# Mutating a nanobody against a Streptomyces vWA domain

The nanobody covers a mostly helical surface of a vWA domain-containing protein from an unclassified Streptomyces. Acidic side chains line one part of this patch, and leucines, a tyrosine and basic residues lie alongside.

Target: MALSLRKVEESAPALVSLYKKAGESLRRHGIDGQRVAVYLVVDHSGSMKPYYADGSVQALADRVLGLSAQLDDDGRIPVVFFSTDVDAETEIALDDHEGRIERIVAGLGHMGKTSYHLAMDAVIDHYLDSGTDAPALVVFQTDGGPISRPAAERYVCKAARLPLFWQFVGFGDPDSRQFDFLRRLDDLAVPEKRVVDNAGFFHAGRDPRRLPDGELYDRLVSGFPAWLAAARAQGIVRS

Starting nanobody: EVQLVESGGGVVQPGGSLRLSCVASRIISRINSMAWYRQTPGNQRDWLATINRIDFTAYADSVKGRFTVSRDNAKNTVYLQMNSLRPEDTALYYCRDTRNRYWGQGTLVTVSS

Predicted structure:
């Protein structure tokens, strides 16, 4: 159930264009009427500093808020910041989006490495505590590979039994070997390694702000409809 | 506020074993995902092992096959069984739930002859 355009205009007028472009993308993919729990996971490793400083992370957060407003009616999304561990678990909201990322990060300490599996734990714990039967879309942003490829692989494969779709988004050089793990997600064969294809990956580039909003939304949601159908067929998503 | 307390550290010879415990300071109705870390002076904390609330486990390459994480939900306790200990395992060991941003004092493990 989506927030109305009027509520978005009242709460976050600067995000109205994003809300509309997200809606267009959802209609193109045939999921515009689907209730989805939206999560944002943001890499807080040391290499991410330029992306916090230039507003790339805030821009992604705003884009995901616009998407969430089309998929859920509370105008809020849970956000996990991770490095060596989970550095923060909080929320962002339509009516308090400006400068919100900077305020959260200002209170955080040392920026470590990239423990994908611990960030995934935080999302899974939150989802299970919520008691929702809605499927989840997890927008998982990173600029590098996991600190442990075996742990990340194990988590992706085991999480296929859960009603969460993991959409990974890479910042940086699209050709970097740092993304080798994410580029190889299709090697996790269905049904041999996991019960459904529960993960996707795309690059947002060296300057993620330059990726047009409509293209970003199409990439964020492109894998979700096929996953949702497969997850329902397997009884993973019951709604 | 719930805090996690590490214990079970000590001095052991190479090849020896220790079991560390991580106990909630107050009884909680649910146990989140828990992870073990270690740290030597002047270095960042290294992740070692994780067990989540639906029994996913994972291990860093440096300890896989030697360390085993487990939990006892009735006691709000997570364990780290450390076997075949080596001098390079000497460190301060921490446990942490994945949603808690604070670190405890840790428990010291010294592996020396």
């Amino acid at each position: 159930m989506a927030l109305s355009l009027r509520k978005v205009e009242e709460s976050a007028p600067a995000l109205v264009s994003l809300y509309k472009k997200a809606g267009e993308s959802l209609r193109r993919h045939g999921i515009d009427g689907q209730r989805v729990a939206v999560y944002l996971v943001v890499d807080h490793s040391g290499s991410m500093k330029p992306y916090y400083a230039d507003g790339s992370v805030q821009a992604l957060a705003d884009r995901v808020l616009g998407l969430s407003a089309q998929l859920d009616d509370d105008g809020r999304i849970p956000v996990v910041f991770f490095s060596t561990d989970v550095d923060a678990e909080t929320e962002i909201a339509l009516d308090d989006h400006e400068g919100r990322i900077e305020r959260i990060v200002a209170g955080l300490g040392h920026m470590g490495k990239t423990s994908y599996h611990l960030a995934m734990d935080a999302v899974i714990d939150h989802y299970l505590d919520s008691g929702t039967d809605a499927p989840a879309l997890v927008v998982f942003q990173t600029d590098g590979g996991p600190i442990s490829r075996p742990a990340a692989e194990r988590y992706v494969c085991k999480a296929a039994r859960l009603p969460l779709f993991w959409q990974f988004v890479g910042f940086g050089d699209p050709d970097s070997r740092q993304f080798d793990f994410l580029r190889r997600l299709d090697d996790l064969a269905v049904p041999e390694k996991r019960v459904v294809d529960n993960a996707g990956f795309f690059h947002a580039g060296r300057d993620p702000r330059r990726l047009p909003d409509g293209e970003l939304y199409d990439r964020l949601v492109s894998g979700f409809p096929a996953w949702l159908a497969a997850a329902r067929a397997q009884g993973i998503v019951r709604s | 506020e719930v805090q996690l307390v590490e214990s079970g550290g000590g001095v052991v010879q190479p090849g020896g074993s220790l079991r560390l415990s991580c106990v909630a300071s107050r009884i909680i109705s649910r146990i989140n995902s828990m992870a073990w870390y270690r740290q030597t002076p002047g270095n960042q904390r290294d992740w070692l092992a994780t067990i989540n609330r639906i029994d996913f486990t994972a291990y860093a390459d440096s300890v896989k096959g030697r360390f085993t994480v487990s939990r006892d939900n009735a006691k709000n306790t997570v364990y780290l069984q450390m076997n075949s200990l080596r001098p390079e395992d000497t460190a301060l060991y921490y446990c942490r739930d994945t949603r808690n941003r604070y670190w405890g004092q840790g428990t010291l493990v010294t592996v020396s002859s």

All structures and binding outcomes here are computational estimates, and none has been measured. Numbering is sequential along each chain, without an antibody scheme. Each mutant is built on and compared with the incumbent, the best nanobody so far.

## 1. Phe56Glu/Thr57Trp/Arg99Thr

Predicted affinity falls sharply. In the starting nanobody, CDR2's Phe56 rests on target Tyr155, Lys158 and Ala159, Thr57's backbone hydrogen-bonds to target Arg154, and CDR3's Arg99 pairs with target Glu89 and Asp129. The mutant has no reliable pose, plausibly because it gives up both aromatic packing and a positive charge.

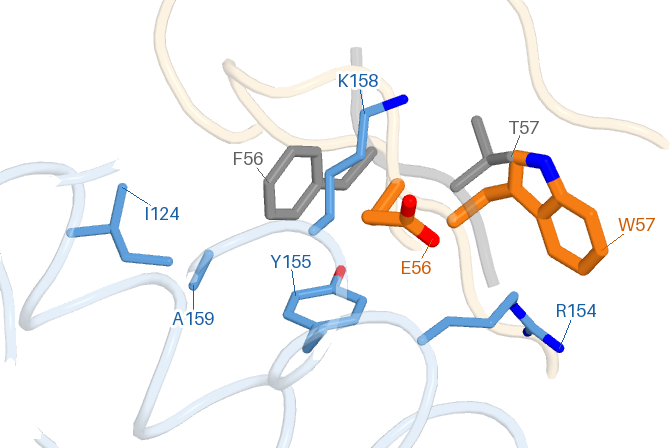
Phe56Glu and Thr57Trp near target Arg154, Tyr155 and Lys158, with old side chains gray, new ones orange and target residues blue. Only one of the repeated predictions is pictured each time, with dashes for its possible hydrogen bonds; some don't hold up in repeat predictions, and the text doesn't count them.

## 2. Arg53Phe/Phe56Tyr

This pair is far inferior by the score, and its placement is uncertain. CDR2's Arg53 lies against target Asp125 and Leu128 and forms a salt bridge with Asp129. Phenylalanine cannot supply that bridge, while tyrosine at 56 adds a hydroxyl that may be awkward to accommodate.

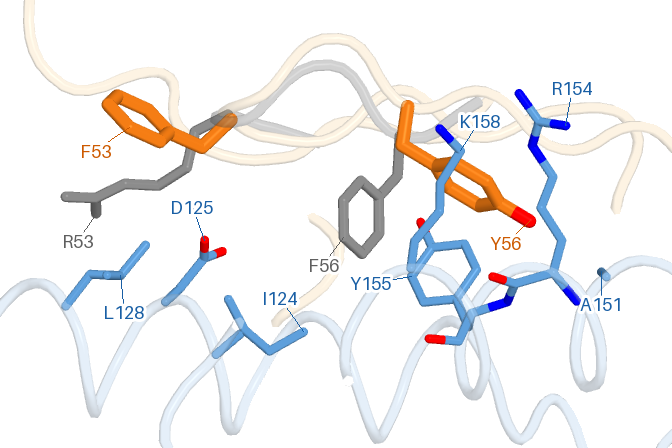
Arg53Phe and Phe56Tyr, overlaid on the earlier pose, near target Asp125, Leu128 and Tyr155.

## 3. Arg30Gly/Ser33Pro/Arg96Trp

Predicted affinity falls a long way, with no dependable binding mode. In CDR1, Arg30 pairs with target Asp129 and Ser33 hydrogen-bonds to target Asp121 and Asp125. CDR3's Arg96 pairs with target Asp85. The mutations strip two charges, a hydroxyl and a backbone NH, probably leaving these acids short of partners.

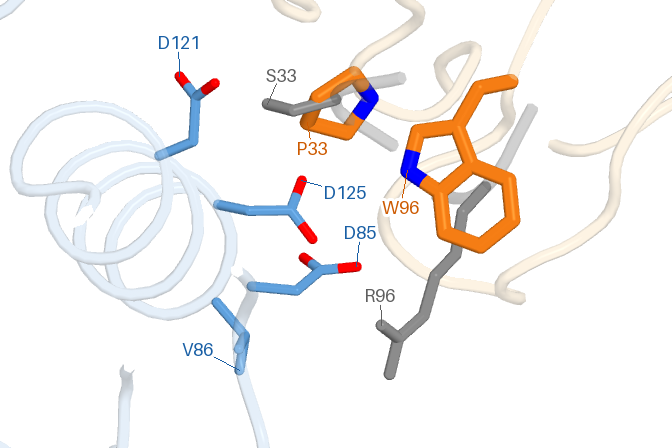
Ser33Pro and Arg96Trp near target Asp85, Asp121 and Asp125.

## 4. Asn32His/Thr98Asn/Arg99Tyr

Predicted affinity is essentially unchanged, so the incumbent stays. His32 sits more fully against target Asp125 than asparagine does, Asn98 only grazes target Leu118, and Tyr99 forfeits the arginine's salt bridges.

Elsewhere, binder Thr50 and Phe56 gain packing on target His117 and Ile124, respectively, while framework Tyr37 and Trp47 each lose a contact. The gains may offset the losses, and Arg99 appears replaceable in this setting.

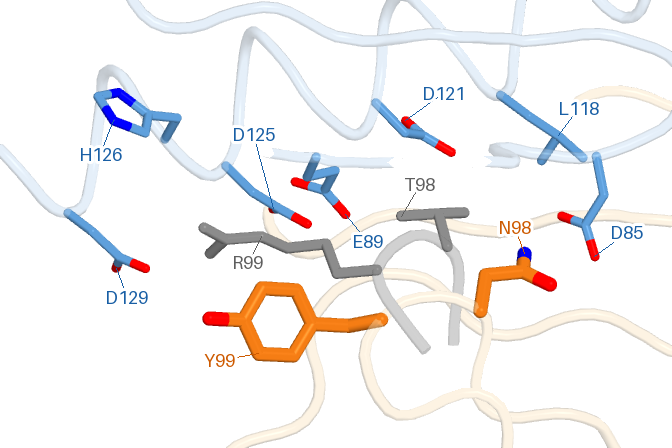
Arg99Tyr and Thr98Asn near target Glu89, Leu118, Asp125 and Asp129.

## 5. Ser33Thr/Ile54Leu/Thr98Arg

Predicted affinity rises, making this mutant the incumbent. CDR3's Thr98 only skims the surface, whereas Arg98 forms salt bridges with target Glu89 and Asp125 and lies against Ala122. Thr33 keeps the hydrogen bond to target Asp121 but loses those to Asp125. Leu54, like isoleucine, covers target Leu128 and Leu162.

Binder Asn52 gains packing on target Asp121, while Arg99 lets go of target Glu89 and Trp47 of target Ala151. A long cation reaching the acids is an attractive explanation, though its effect is not isolated.

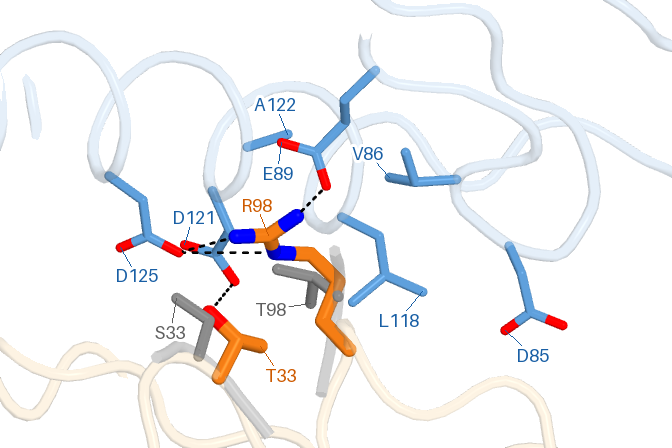
Thr98Arg and Ser33Thr near target Glu89, Asp121, Ala122 and Asp125.

## 6. Thr33Gly/Phe56Leu

The mutant is much inferior by the score and yields no trustworthy pose. Glycine has no hydroxyl for target Asp121, and leucine offers less flat surface to target Tyr155 and Lys158. Either loss could matter.

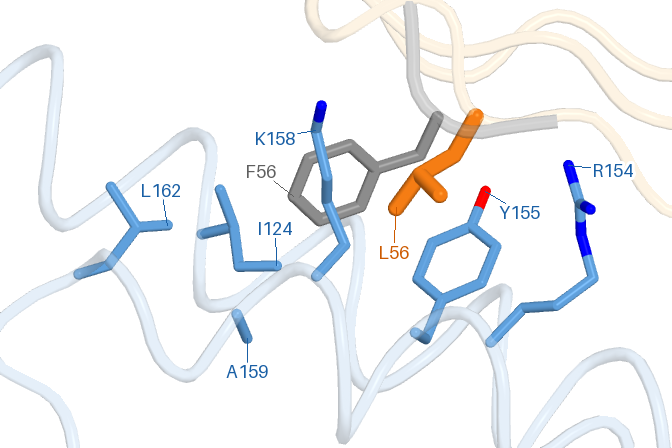
Phe56Leu near target Tyr155, Lys158 and Ala159.

## 7. Leu54Tyr/Tyr59Leu

Here predicted affinity falls steeply, and the docking is unresolved. Leu54 meets target Leu128 and Leu162, where a rigid ring may fit poorly. CDR2's Tyr59 has no lasting target contact, although replacing it could affect the nanobody's own structure.

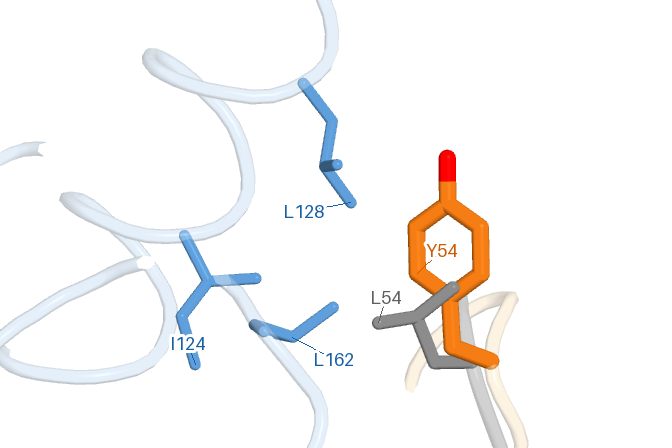
Leu54Tyr near target Ile124, Leu128 and Leu162.

## 8. Arg96Trp/Arg101Pro

A large fall in predicted affinity follows, without a credible pose. Tryptophan replaces Arg96's salt bridge to target Asp85 with a bulky neutral ring. Arg101 merely brushes target Asp87, but proline there could distort CDR3.

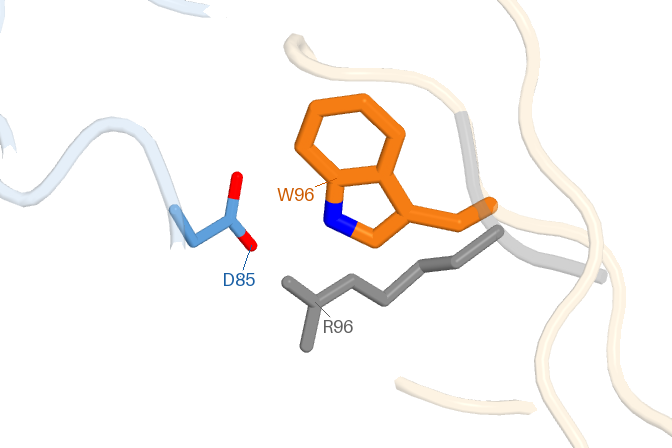
Arg96Trp beside target Asp85.

## 9. Asn32Lys/Thr33Asp/Arg101Asp

By the score, this combination is far inferior, and no clear pose emerges. In the incumbent, Asn32 touches target Asp125 and Thr33 hydrogen-bonds to target Asp121. Aspartates at 33 and 101 would face target Asp121 and Asp87, so repulsion may outweigh any benefit from Lys32.

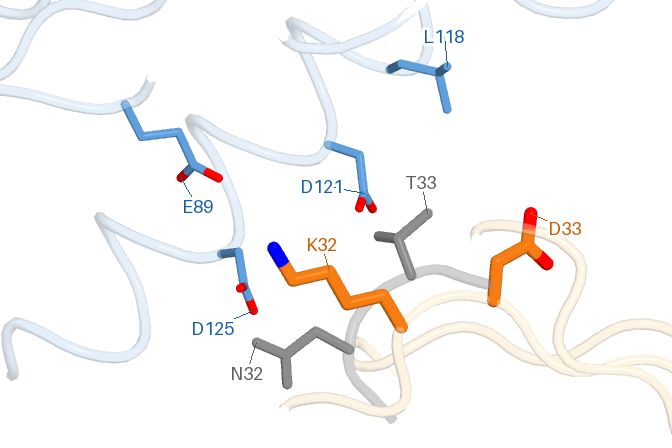
Asn32Lys and Thr33Asp near target Asp121 and Asp125.

## 10. Ile28Arg/Met34Ala/Tyr59Lys

This mutant is superior by the score and becomes the incumbent. None of these positions, two in CDR1 and one in CDR2, touches the target consistently before or after. The only new contact is binder Arg98 against target Asp121, so contacts explain little. Added positive charge or altered loop support might contribute.

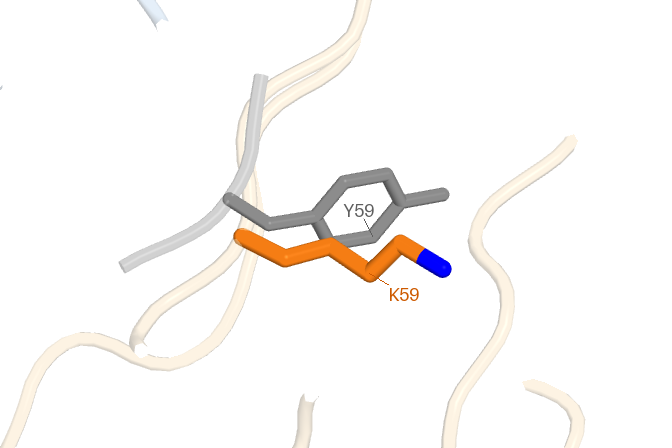
Tyr59Lys, with no target residue close enough to draw.

## 11. Arg53Asn/Phe56Trp/Arg98Tyr

Predicted affinity falls heavily, leaving no convincing pose. Arg53 bridges to target Asp125 and Asp129, and Arg98 to target Glu89 and Asp125. Neutral replacements cannot form these ion pairs, and Trp56 may crowd the site beside target Tyr155.

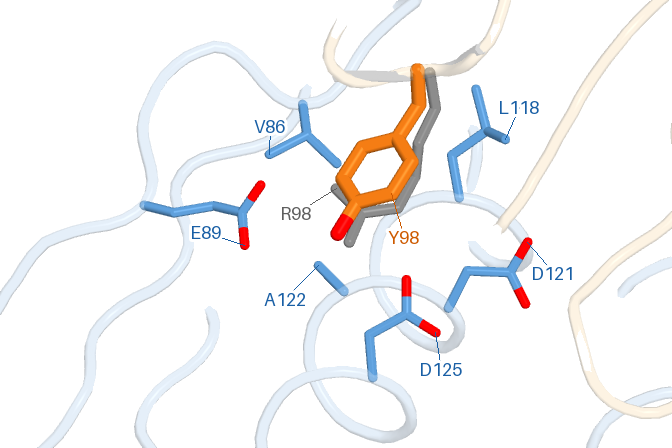
Arg98Tyr, overlaid on the earlier pose, near target Glu89, Asp121 and Asp125.

## 12. Thr33Val/Thr50Gln/Leu54Phe

The result is far inferior by the score, with the binding mode undetermined. Valine resembles Thr33 in shape but cannot hydrogen-bond to target Asp121. Glutamine lengthens the CDR2 side chain against target His117, and Phe54 brings a ring to target Leu128 and Leu162. Lost bonding and crowding are both plausible.

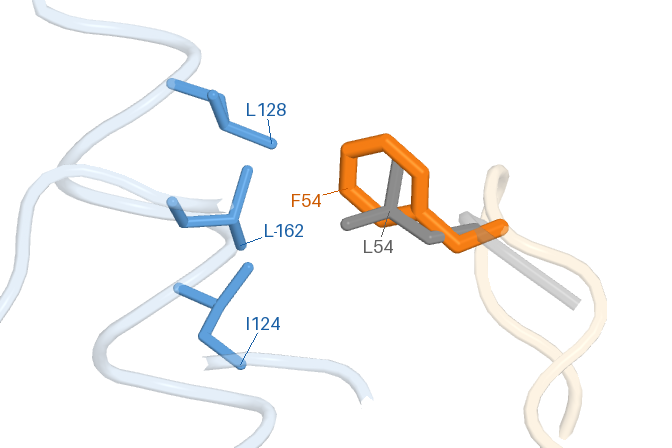
Leu54Phe near target Ile124, Leu128 and Leu162.

## 13. Thr50Asp/Asp55Gly

Predicted affinity rises, and the pair is carried forward. Where Thr50 simply leans on target His117, Asp50 hydrogen-bonds to it, a natural role for a short carboxylate. Position 55 in CDR2 makes no persistent contact either way, but glycine might ease the turn and so could share the credit.

Binder Ala58 shifts from target Ala151 to His117. Arg96 loses its bridge to target Asp85, and Arg98 its packing on target Asp121.

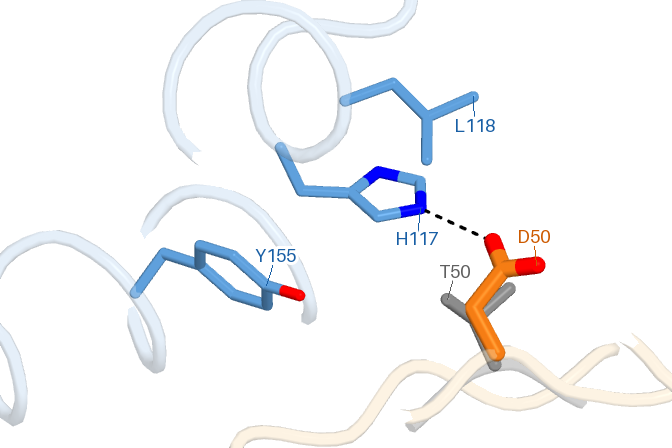
Thr50Asp near target His117, Leu118 and Tyr155.

## 14. Arg53Tyr/Phe56Leu/Arg98His

With these mutations, predicted affinity falls drastically and no pose can be trusted. In the incumbent, Arg98 now pairs with target Asp85 and rests on Leu118, while Arg53 still holds target Asp125 and Asp129. Tyrosine and the shorter, mostly neutral histidine probably substitute poorly, and Leu56 removes the ring beside target Tyr155.

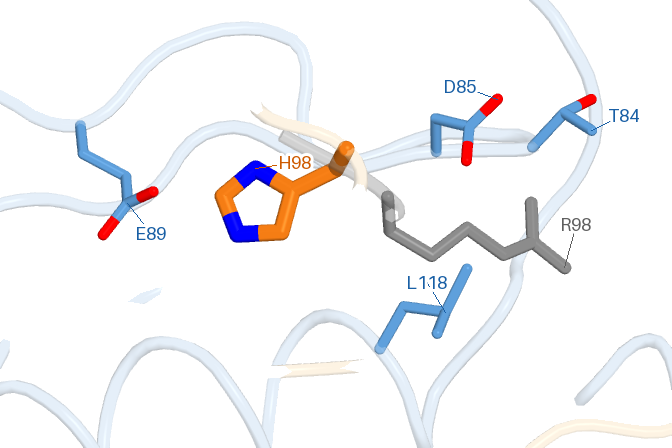
Arg98His, overlaid on the earlier pose, near target Asp85, Glu89 and Leu118.

## 15. Asn52Val/Arg99Phe

The score rates this mutant far inferior, and its pose is indeterminate. CDR2's Asn52 hydrogen-bonds to target Asp121, and Arg99 pairs with target Glu89 and Asp125. Neither hydrophobic side chain can do the same. Mutant 4 tolerates a ring at 99, which casts suspicion on Val52, although the background differs.

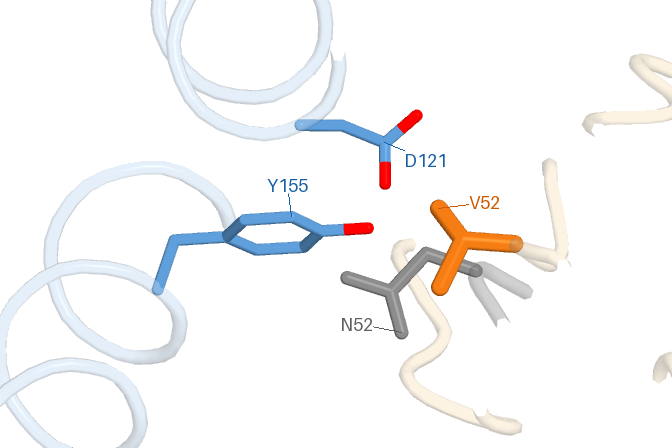
Asn52Val near target Asp121 and Tyr155.

## What the predictions favor

Mutant 13 is the overall best, combining the mutations of mutants 5, 10 and 13. It is far superior to the start by the score, with a confidently modelled interface.

Final nanobody: EVQLVESGGGVVQPGGSLRLSCVASRIRSRINTAAWYRQTPGNQRDWLADINRLGFTAKADSVKGRFTVSRDNAKNTVYLQMNSLRPEDTALYYCRDRRNRYWGQGTLVTVSS

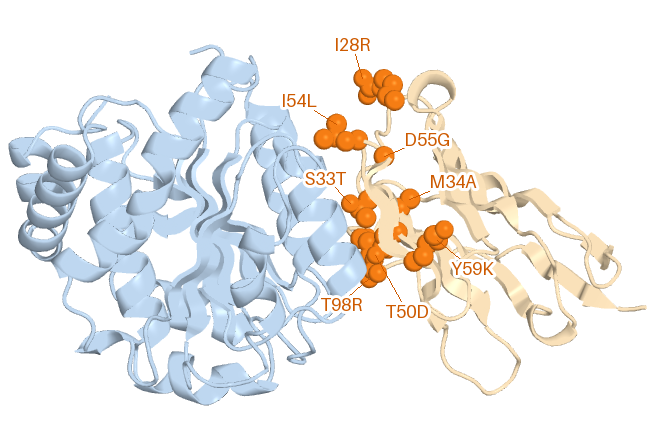
The final complex, with the target pale blue, the nanobody pale orange and side chains that differ from the start as orange spheres.

Every mutant changes several residues, so preferences at individual positions are inferences. For the target's acids, Asp85, Glu89, Asp125 and Asp129, the predictions favor arginines at binder positions 30, 53, 98 and 99, with some latitude at 99. Target Asp121 suits small, neutral hydrogen-bond donors such as Thr33 and Asn52, while target His117 suits the short acceptor Asp50.

The neighboring patch favors closely fitted hydrophobic residues: leucine or isoleucine at binder position 54 for target Leu128 and Leu162, and phenylalanine at 56 for target Tyr155, Lys158 and Ala159.

The predictions argue against rings at 54, tryptophan at 96, replacing Arg53 or Phe56, and removing the hydroxyl at 33. Negative charge is best kept away from the target's acids, even though it is accommodated beside its His117.